The target was an exosome protein from the archaeal family Pyrodictiaceae, or possibly one domain of it. Its binding site combined a helical surface, where methionines and an isoleucine lay among polar side chains, with neighboring loops bearing both positive and negative charges.

Target sequence: MGMPTRVIRVEIAAHAHATEDVERVEQAVLNIVPEGLRGRVKLETRTVEGHYNNPITRIVARIEGRDAEEFVRGLARRLDEQSRRILAMMLENRYDQRQGKFYLRFSKQDAFLGELRLHDGDDVVHVVITLRGSPSPEKALKALEELGLKA

The starting design was a 91-residue minibinder: SSNKKNLSIEEFLELREKYKEELIKLFNEAEAVLKAEKVDEEKIKEILAEVAEIVDKMREIGMEGPEPFVIVEAILQLIKKALEKKKKQQQ

A model of the two together, with the target as the first chain:
């Protein structure tokens, strides 16, 4: 009987292109974070030169430990029952066992407006949820179910 | 790429919400198929046909986002599970 599976880290990231207002993209990243955690999150920004000398700014929020589990609980509370069931089903295809990570994407524009909308297009806020010990898909899904992301 | 690009933004958003609601209904129906004691293969065929029609309609209005297509993914995952269950019931 091994250790129970636990969420140990959440990374929320987005890119701001040279023509975008970095503060709006920062707000989109913060809006993904449940309101009760936002004051505890520090945004990291790094600007790199893209092709054709157009700068791209990457904005990242990192949440660890107990706060990472609270992030998942907060995500589950913000979704209505139907949306939660849909997300839970999608999670089965979004787990990389080699790294122990779930990969989710949300609309960057809707996030700026304060709405959580899953999105598989190009202009997204990435959410990466890391589990302790890279568990099997079944155990990984059960860990998120115990935090409220269940069908 | 349809010549229906004269839709107002409001009309487009209303259609997006409509198709989302239809897909949510089909998601619920797929869940019921998977949960049933015996898998109803004819219902699966009906669900897939309706999903295909909605996808065609979404593409006709140039819909490139986001939320309705992720619901399609979820429906297809449910149907995959139901077909796997059906295969085991035939053995």
């Amino acid at each position: 009987m091994g250790m129970p599976t636990r969420v140990i880290r959440v990374e929320i990231a987005a890119h701001a292109h040279a023509t975008e207002d970095v503060e709006r993209v920062e707000q989109a990243v913060l809006n993904i974070v449940p309101e009760g955690l936002r004051g505890r999150v520090k945004l990291e920004t790094r600007t790199v030169e893209g092709h054709y000398n157009n700068p791209i700014t990457r904005i990242v929020a990192r949440i660890e430990g107990r706060d990472a589990e609270e992030f998942v609980r907060g995500l589950a509370r913000r979704l209505d029952e139907q949306s939660r069931r849909i997300l839970a089903m999608m999670l089965e295809n979004r787990y990389d066992q080699r790294q122990g990570k779930f990969y989710l994407r949300f609309s960057k524009q809707d996030a700026f407006l304060g709405e959580l909308r899953l999105h598989d297009g190009d202009d997204v806020v990435h959410v990466v949820i890391t589990l302790r010990g890279s568990p099997s898909p079944e155990k990984a899904l059960k860990a998120l179910e115990e935090l409220g992301l269940k069908a | 790429s349809s010549n229906k690009k004269n839709l107002s933004i409001e009309e487009f958003l209303e259609l997006r919400e409509k198709y989302k609601e239809e897909l949510i209904k089909l998601f619920n129906e797929a869940e019921a198929v998977l949960k049933a004691e015996k898998v109803d293969e004819e219902k699966i065929k009906e669900i897939l046909a309706e999903v295909a029609e909605i996808v065609d309609k979404m593409r006709e209005i140039g819909m490139e986002g986001p939320e309705p297509f992720v619901i399609v993914e979820a429906i297809l995952q449910l149907i995959k599970k139901a077909l796997e269950k059906k295969k085991k019931q035939q053995q």

All structures and binding effects described here were computed, and none has been tested by experiment.

## Mutant 1: Q77L

Gln77, in the binder's third helix, lay against target Met89 and hydrogen-bonded to target Asn93. With Q77L, predicted engagement with the target remained about steady.

Leucine kept the methionine contact but gave up the hydrogen bond, while binder Pro66 gained a contact with target Asp120. The bond may have contributed little, or its loss may have been offset. The starting design was retained.

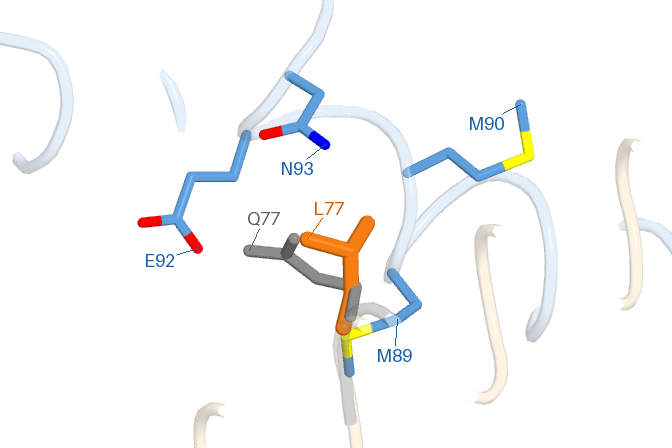
Q77L near target Met89, Met90, Glu92 and Asn93, with the old side chain in gray, the new one in orange and target residues in blue. The close-ups each come from a single predicted structure, whose polar contacts are dashed; some don't hold up in repeat predictions, and the text doesn't count them.

## Mutant 2: I24Q

Ile24, in the binder's first helix, rested against target Gln82. The I24Q variant showed reduced binding in the prediction and was set aside.

No reliable bound arrangement emerged, so the new contacts were unknown. A flexible, polar glutamine may have been a poor substitute for isoleucine's compact hydrophobic surface.

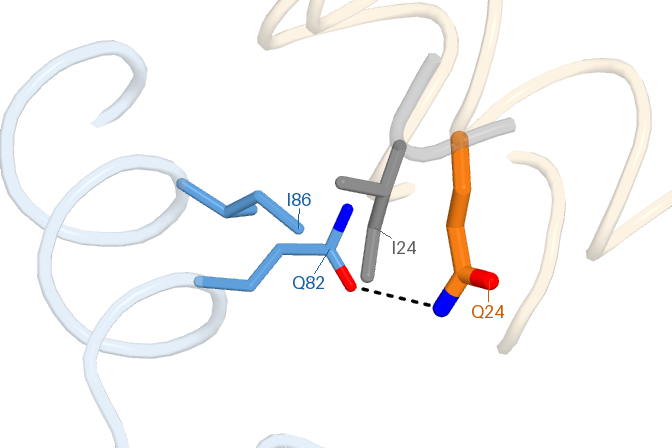
I24Q with target Gln82 and Ile86.

## Mutant 3: K81V

Lys81, in the binder's third helix, touched target Met89 and formed a salt bridge with target Glu92. The K81V form was predicted to perform worse than the starting design, which remained the best so far.

This complex was also too uncertain to interpret. Valine has neither lysine's charge nor its reach, so losing the salt bridge was a plausible cause.

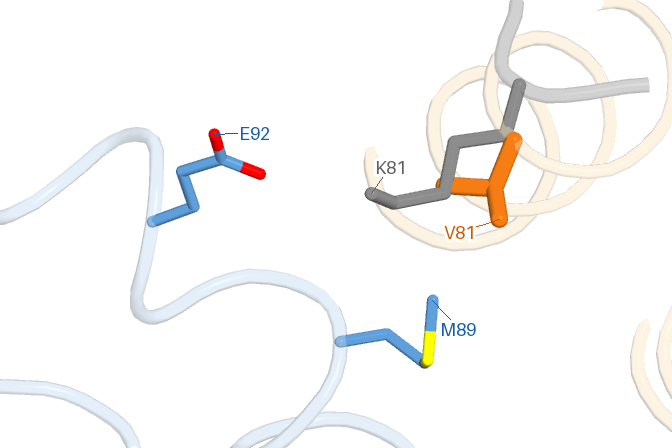
K81V with target Met89 and Glu92.

## Mutant 4: I61V

Ile61, in the binder's second helix, had no consistent contact with the target. Taken alone, I61V was predicted to make binding much tighter, and this mutant became the best design so far.

Valine made no consistent contact either, but the interface changed elsewhere. Binder Arg16 settled against target Arg117, and backbone hydrogen bonds joined binder Gly65 to target Asp120 and binder Glu67 to target Leu118. Trimming the side chain by one carbon may have let the binder's nearby loop fit the target's loop more closely, although that link was only an inference. Subsequent mutants carried Val61.

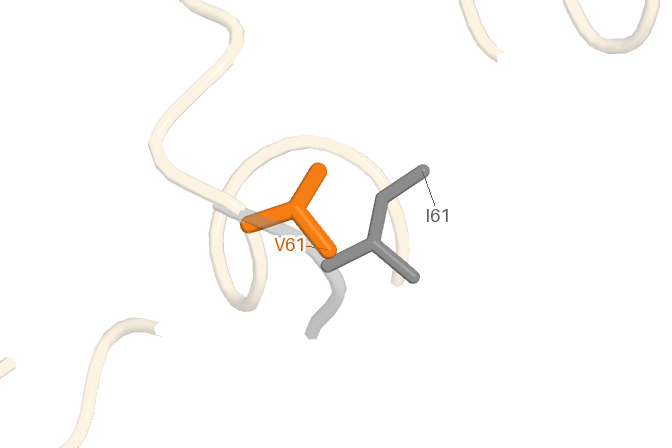
I61V, with no target residue close enough to be drawn.

## Mutant 5: N28A

Asn28, in the binder's first helix, hydrogen-bonded to target Arg85. What N28A produced in the model was much weaker binding than that of the I61V design, and it was dropped.

Alanine had no lasting hold on the target. Packing also disappeared between binder Arg16 and target Arg117, and between binder Pro66 and target His119. The asparagine's hydrogen bond may therefore have helped seat the wider interface.

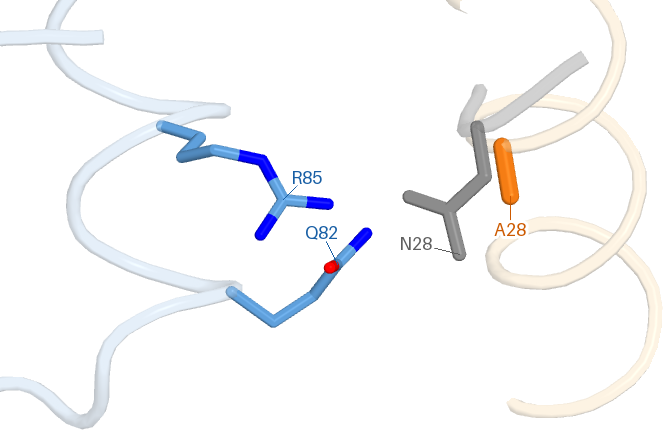
N28A with target Gln82 and Arg85.

## Mutant 6: E67M

Glu67, at the start of the binder's third helix, formed a salt bridge with target Arg117 and a backbone hydrogen bond with target Leu118. With E67M, predicted engagement faded sharply, so glutamate stayed.

Methionine only grazed target His119 and Asp120. Binder Arg16 lost its salt bridge to target Asp110 and its packing against target Arg117, and binder Pro66 left target His119. A new hydrogen bond from binder Glu73 to target Asn93 apparently could not compensate. The negative charge at position 67 probably helped secure the target's loop.

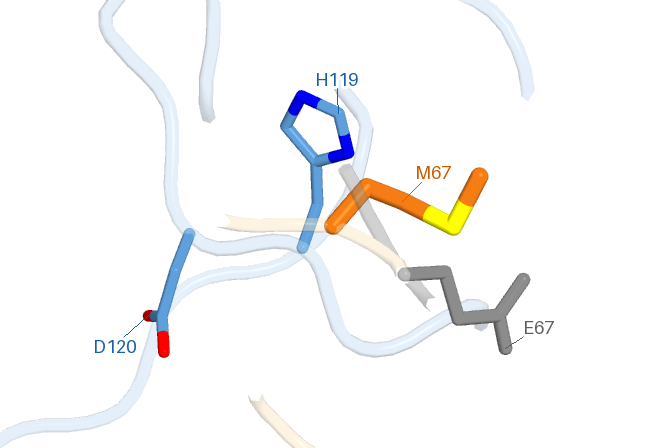
E67M with target His119 and Asp120, the old binder superimposed on the new pose.

## Mutant 7: N28L

N28L placed a larger, nonpolar side chain where binder Asn28 hydrogen-bonded to target Arg85. The variant showed greatly reduced binding in the model and was discarded.

Leucine merely brushed target Gln82 and Arg85. Binder Arg16 no longer packed against target Arg117, nor binder Val70 against target His119 and Asp120. Since both a small and a bulky nonpolar replacement fared badly, the missing polar amide was a likelier explanation than size alone.

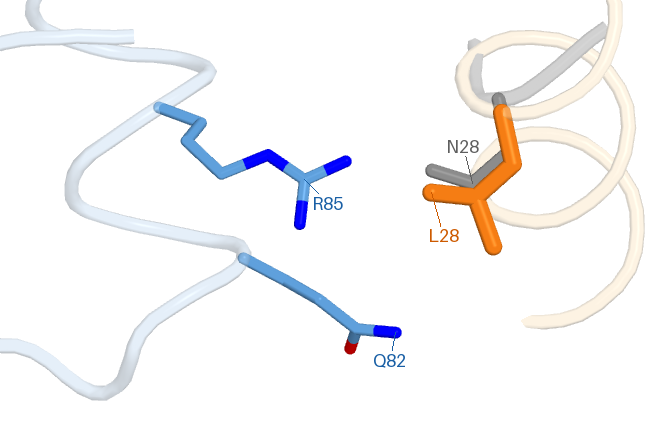
N28L with target Gln82 and Arg85.

## Mutant 8: K35E

Lys35, in the binder's first helix, had no regular partner on the target, and K35E reversed its charge. This form was predicted to perform on a par with the best design so far.

Glutamate found no partner either, suggesting that the position lay too far from the interface for its charge to matter much. The mutation was not kept.

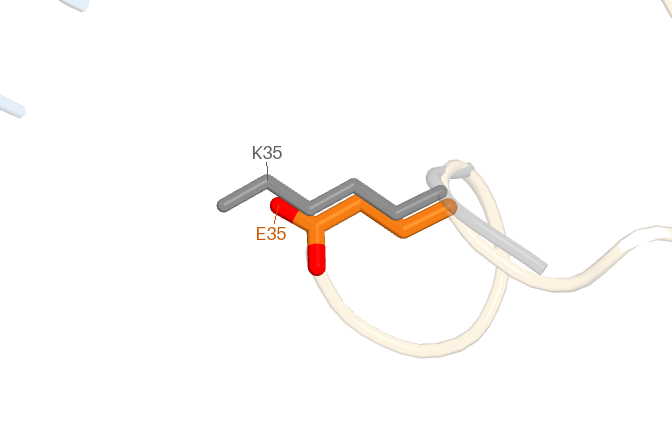
K35E, with no target residue near enough to appear.

## Mutant 9: G65F

Gly65, in the loop before the binder's third helix, shared a backbone hydrogen bond with target Asp120. On its own, G65F was expected to leave the binder less tightly bound than the best design so far, and glycine was retained.

Phenylalanine preserved that bond and lay against target His119, Asp120 and Gly121. However, binder Pro66 lost contact with target His119, and binder Val70 with target Asp120. The ring may have displaced its neighbors, or the loop may have needed glycine's backbone freedom.

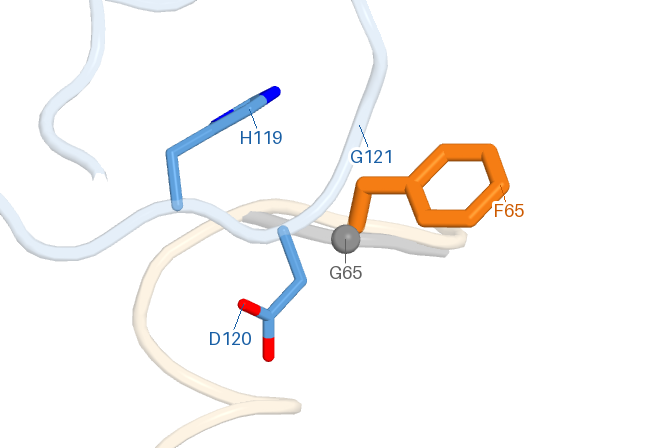
G65F with target His119, Asp120 and Gly121.

## Mutant 10: E31R

Glu31, in the binder's first helix, formed a salt bridge with target Arg85. E31R produced far weaker predicted binding and was rejected.

The new arginine made no stable target contact, and the binder adopted a different pose. Replacing an attractive charge pair with two positive side chains probably destabilized the original arrangement.

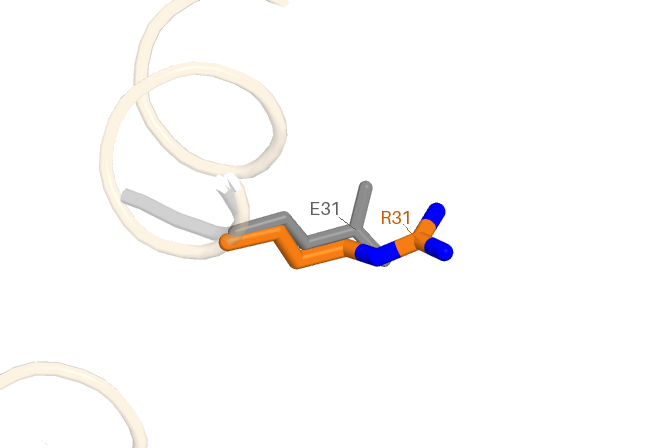
E31R, with the old binder superimposed on the new pose and no target residue close enough to be drawn.

## Mutant 11: E73A

Glu73, in the binder's third helix, rested on target Met90 and formed a salt bridge with target Arg94, but also sat near the negative charge of target Asp120. The E73A variant's modeled engagement fell steeply, and it was not carried forward.

Alanine still touched the methionine, but the salt bridge was gone, as was the contact between binder Pro66 and target His119. Attraction to the arginine seemed to have outweighed any repulsion from the aspartate.

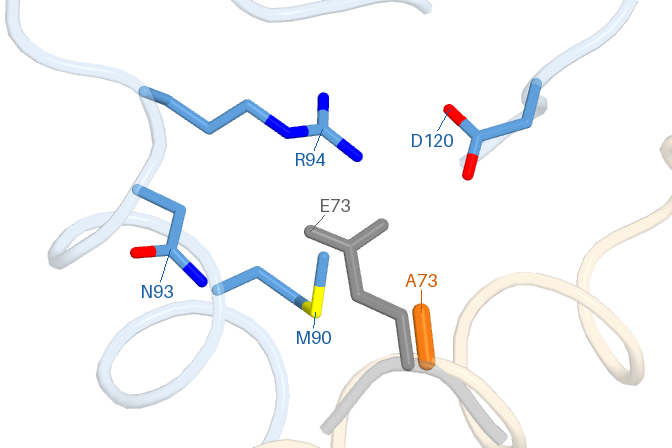
E73A with target Met90, Asn93, Arg94 and Asp120.

## Mutant 12: R16Q

Arg16, in the binder's first helix, formed a salt bridge with target Asp110 and lay against target Arg117, another positive residue. The R16Q variant showed much poorer computed binding, so arginine stayed.

Glutamine had no persistent target contact. Binder Glu67 also lost its backbone bond to target Leu118, while binder Pro66 and Ala74 came away from target His119 and Met90, respectively. Arginine's length and charge probably anchored this end of the interface despite the like charge nearby.

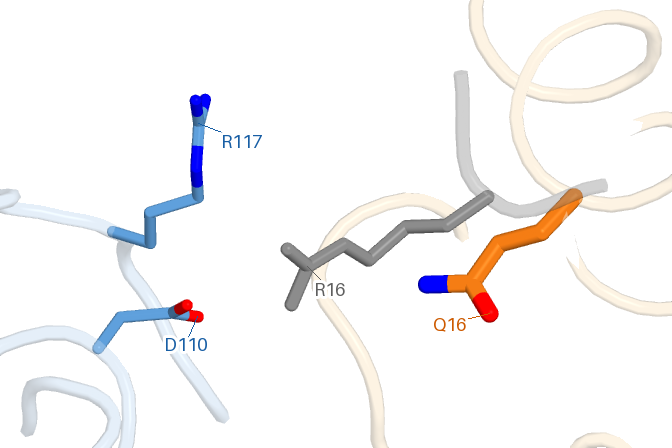
R16Q with target Asp110 and Arg117.

## Mutant 13: P66E

Pro66, beside Gly65 in the binder's loop, leaned on target His119. The P66E form was predicted to perform better than the I61V design and replaced it as the best design so far.

Glutamate kept the histidine contact, though it came near the like charge of target Asp110. The backbone of binder Gly65 gained a hydrogen bond to target His119, while the backbone bond between binder Glu67 and target Leu118 was lost. Removing proline's constraint may have let the loop settle more favorably, but these mixed changes did not fully explain the gain.

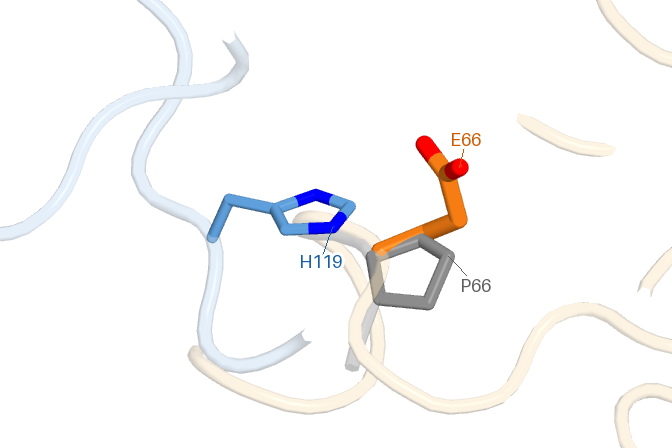
P66E with target His119.

## Mutant 14: K18E

Lys18, in the binder's first helix, made no sustained contact with the target. With K18E added, the binder was expected to hold about as tightly as the design carrying just I61V and P66E.

Glutamate likewise stayed out of the interface, which probably explained why the charge reversal mattered so little. It was not adopted.

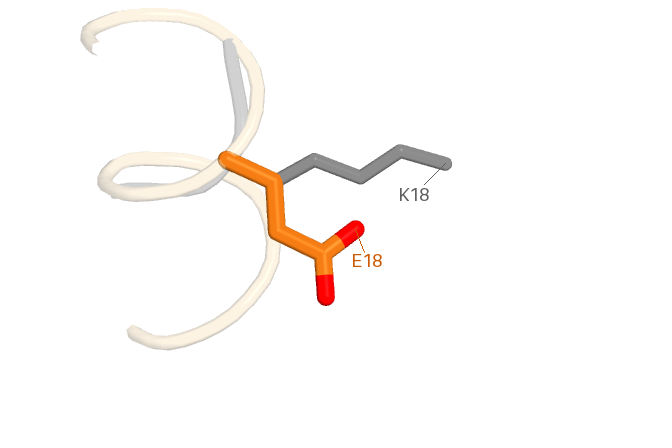
K18E, with no target residue near enough to be shown.

## Mutant 15: E22Q

Glu22, also in the binder's first helix, lacked a consistent target partner. What E22Q produced was essentially unaltered predicted binding.

Glutamine gained no lasting contact, and the charge it removed had presumably done little for binding. The best design so far was unchanged.

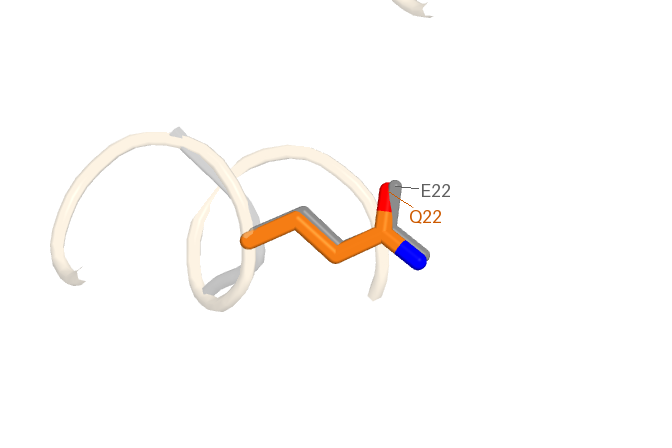
E22Q, with no target residue close enough to appear.

## The final design

The best design overall carried I61V and P66E and was predicted to bind far better than the starting design, with a confidently modeled interface.

Final sequence: SSNKKNLSIEEFLELREKYKEELIKLFNEAEAVLKAEKVDEEKIKEILAEVAEIVDKMREVGMEGEEPFVIVEAILQLIKKALEKKKKQQQ

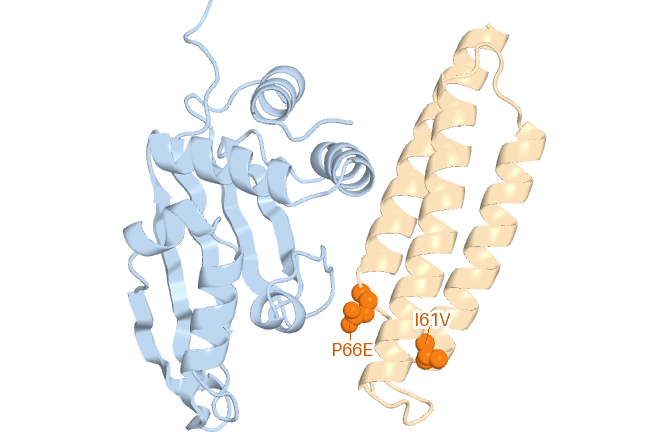
The whole final complex, with the target in pale blue, the binder in pale orange and the side chains changed by I61V and P66E as orange spheres.

## What this target wants from a binder

The predictions favored a hydrophobic center surrounded by well-matched polar groups. Binder Phe27, Val70, Ile71, Ala74 and Leu78 covered the patch formed by target Ile86, Met89, Met90 and Leu118, although no mutant tested those binder positions. Nearby, binder position 24 did better with isoleucine than glutamine, while position 77 accepted either glutamine or leucine.

Around that center, the models favored acidic binder residues facing the target's arginines: Glu31 for Arg85, Glu67 for Arg117 and Glu73 for Arg94. They also favored long, basic binder residues facing the target's acids, Arg16 for Asp110 and Lys81 for Glu92, and a hydrogen-bonding side chain at binder position 28 for target Arg85. Removing or reversing these polar groups was the main thing to avoid, even where a like charge lay close by. Charge changes away from the interface, at binder positions 18, 22 and 35, made little predicted difference.

Finally, the predictions favored a close backbone fit to the target loop from Arg117 to Gly121. On the binder, that meant glycine rather than a bulky ring at position 65, glutamate rather than proline at 66, and the slightly smaller valine at 61, which gave the largest predicted gain without any consistent target contact of its own.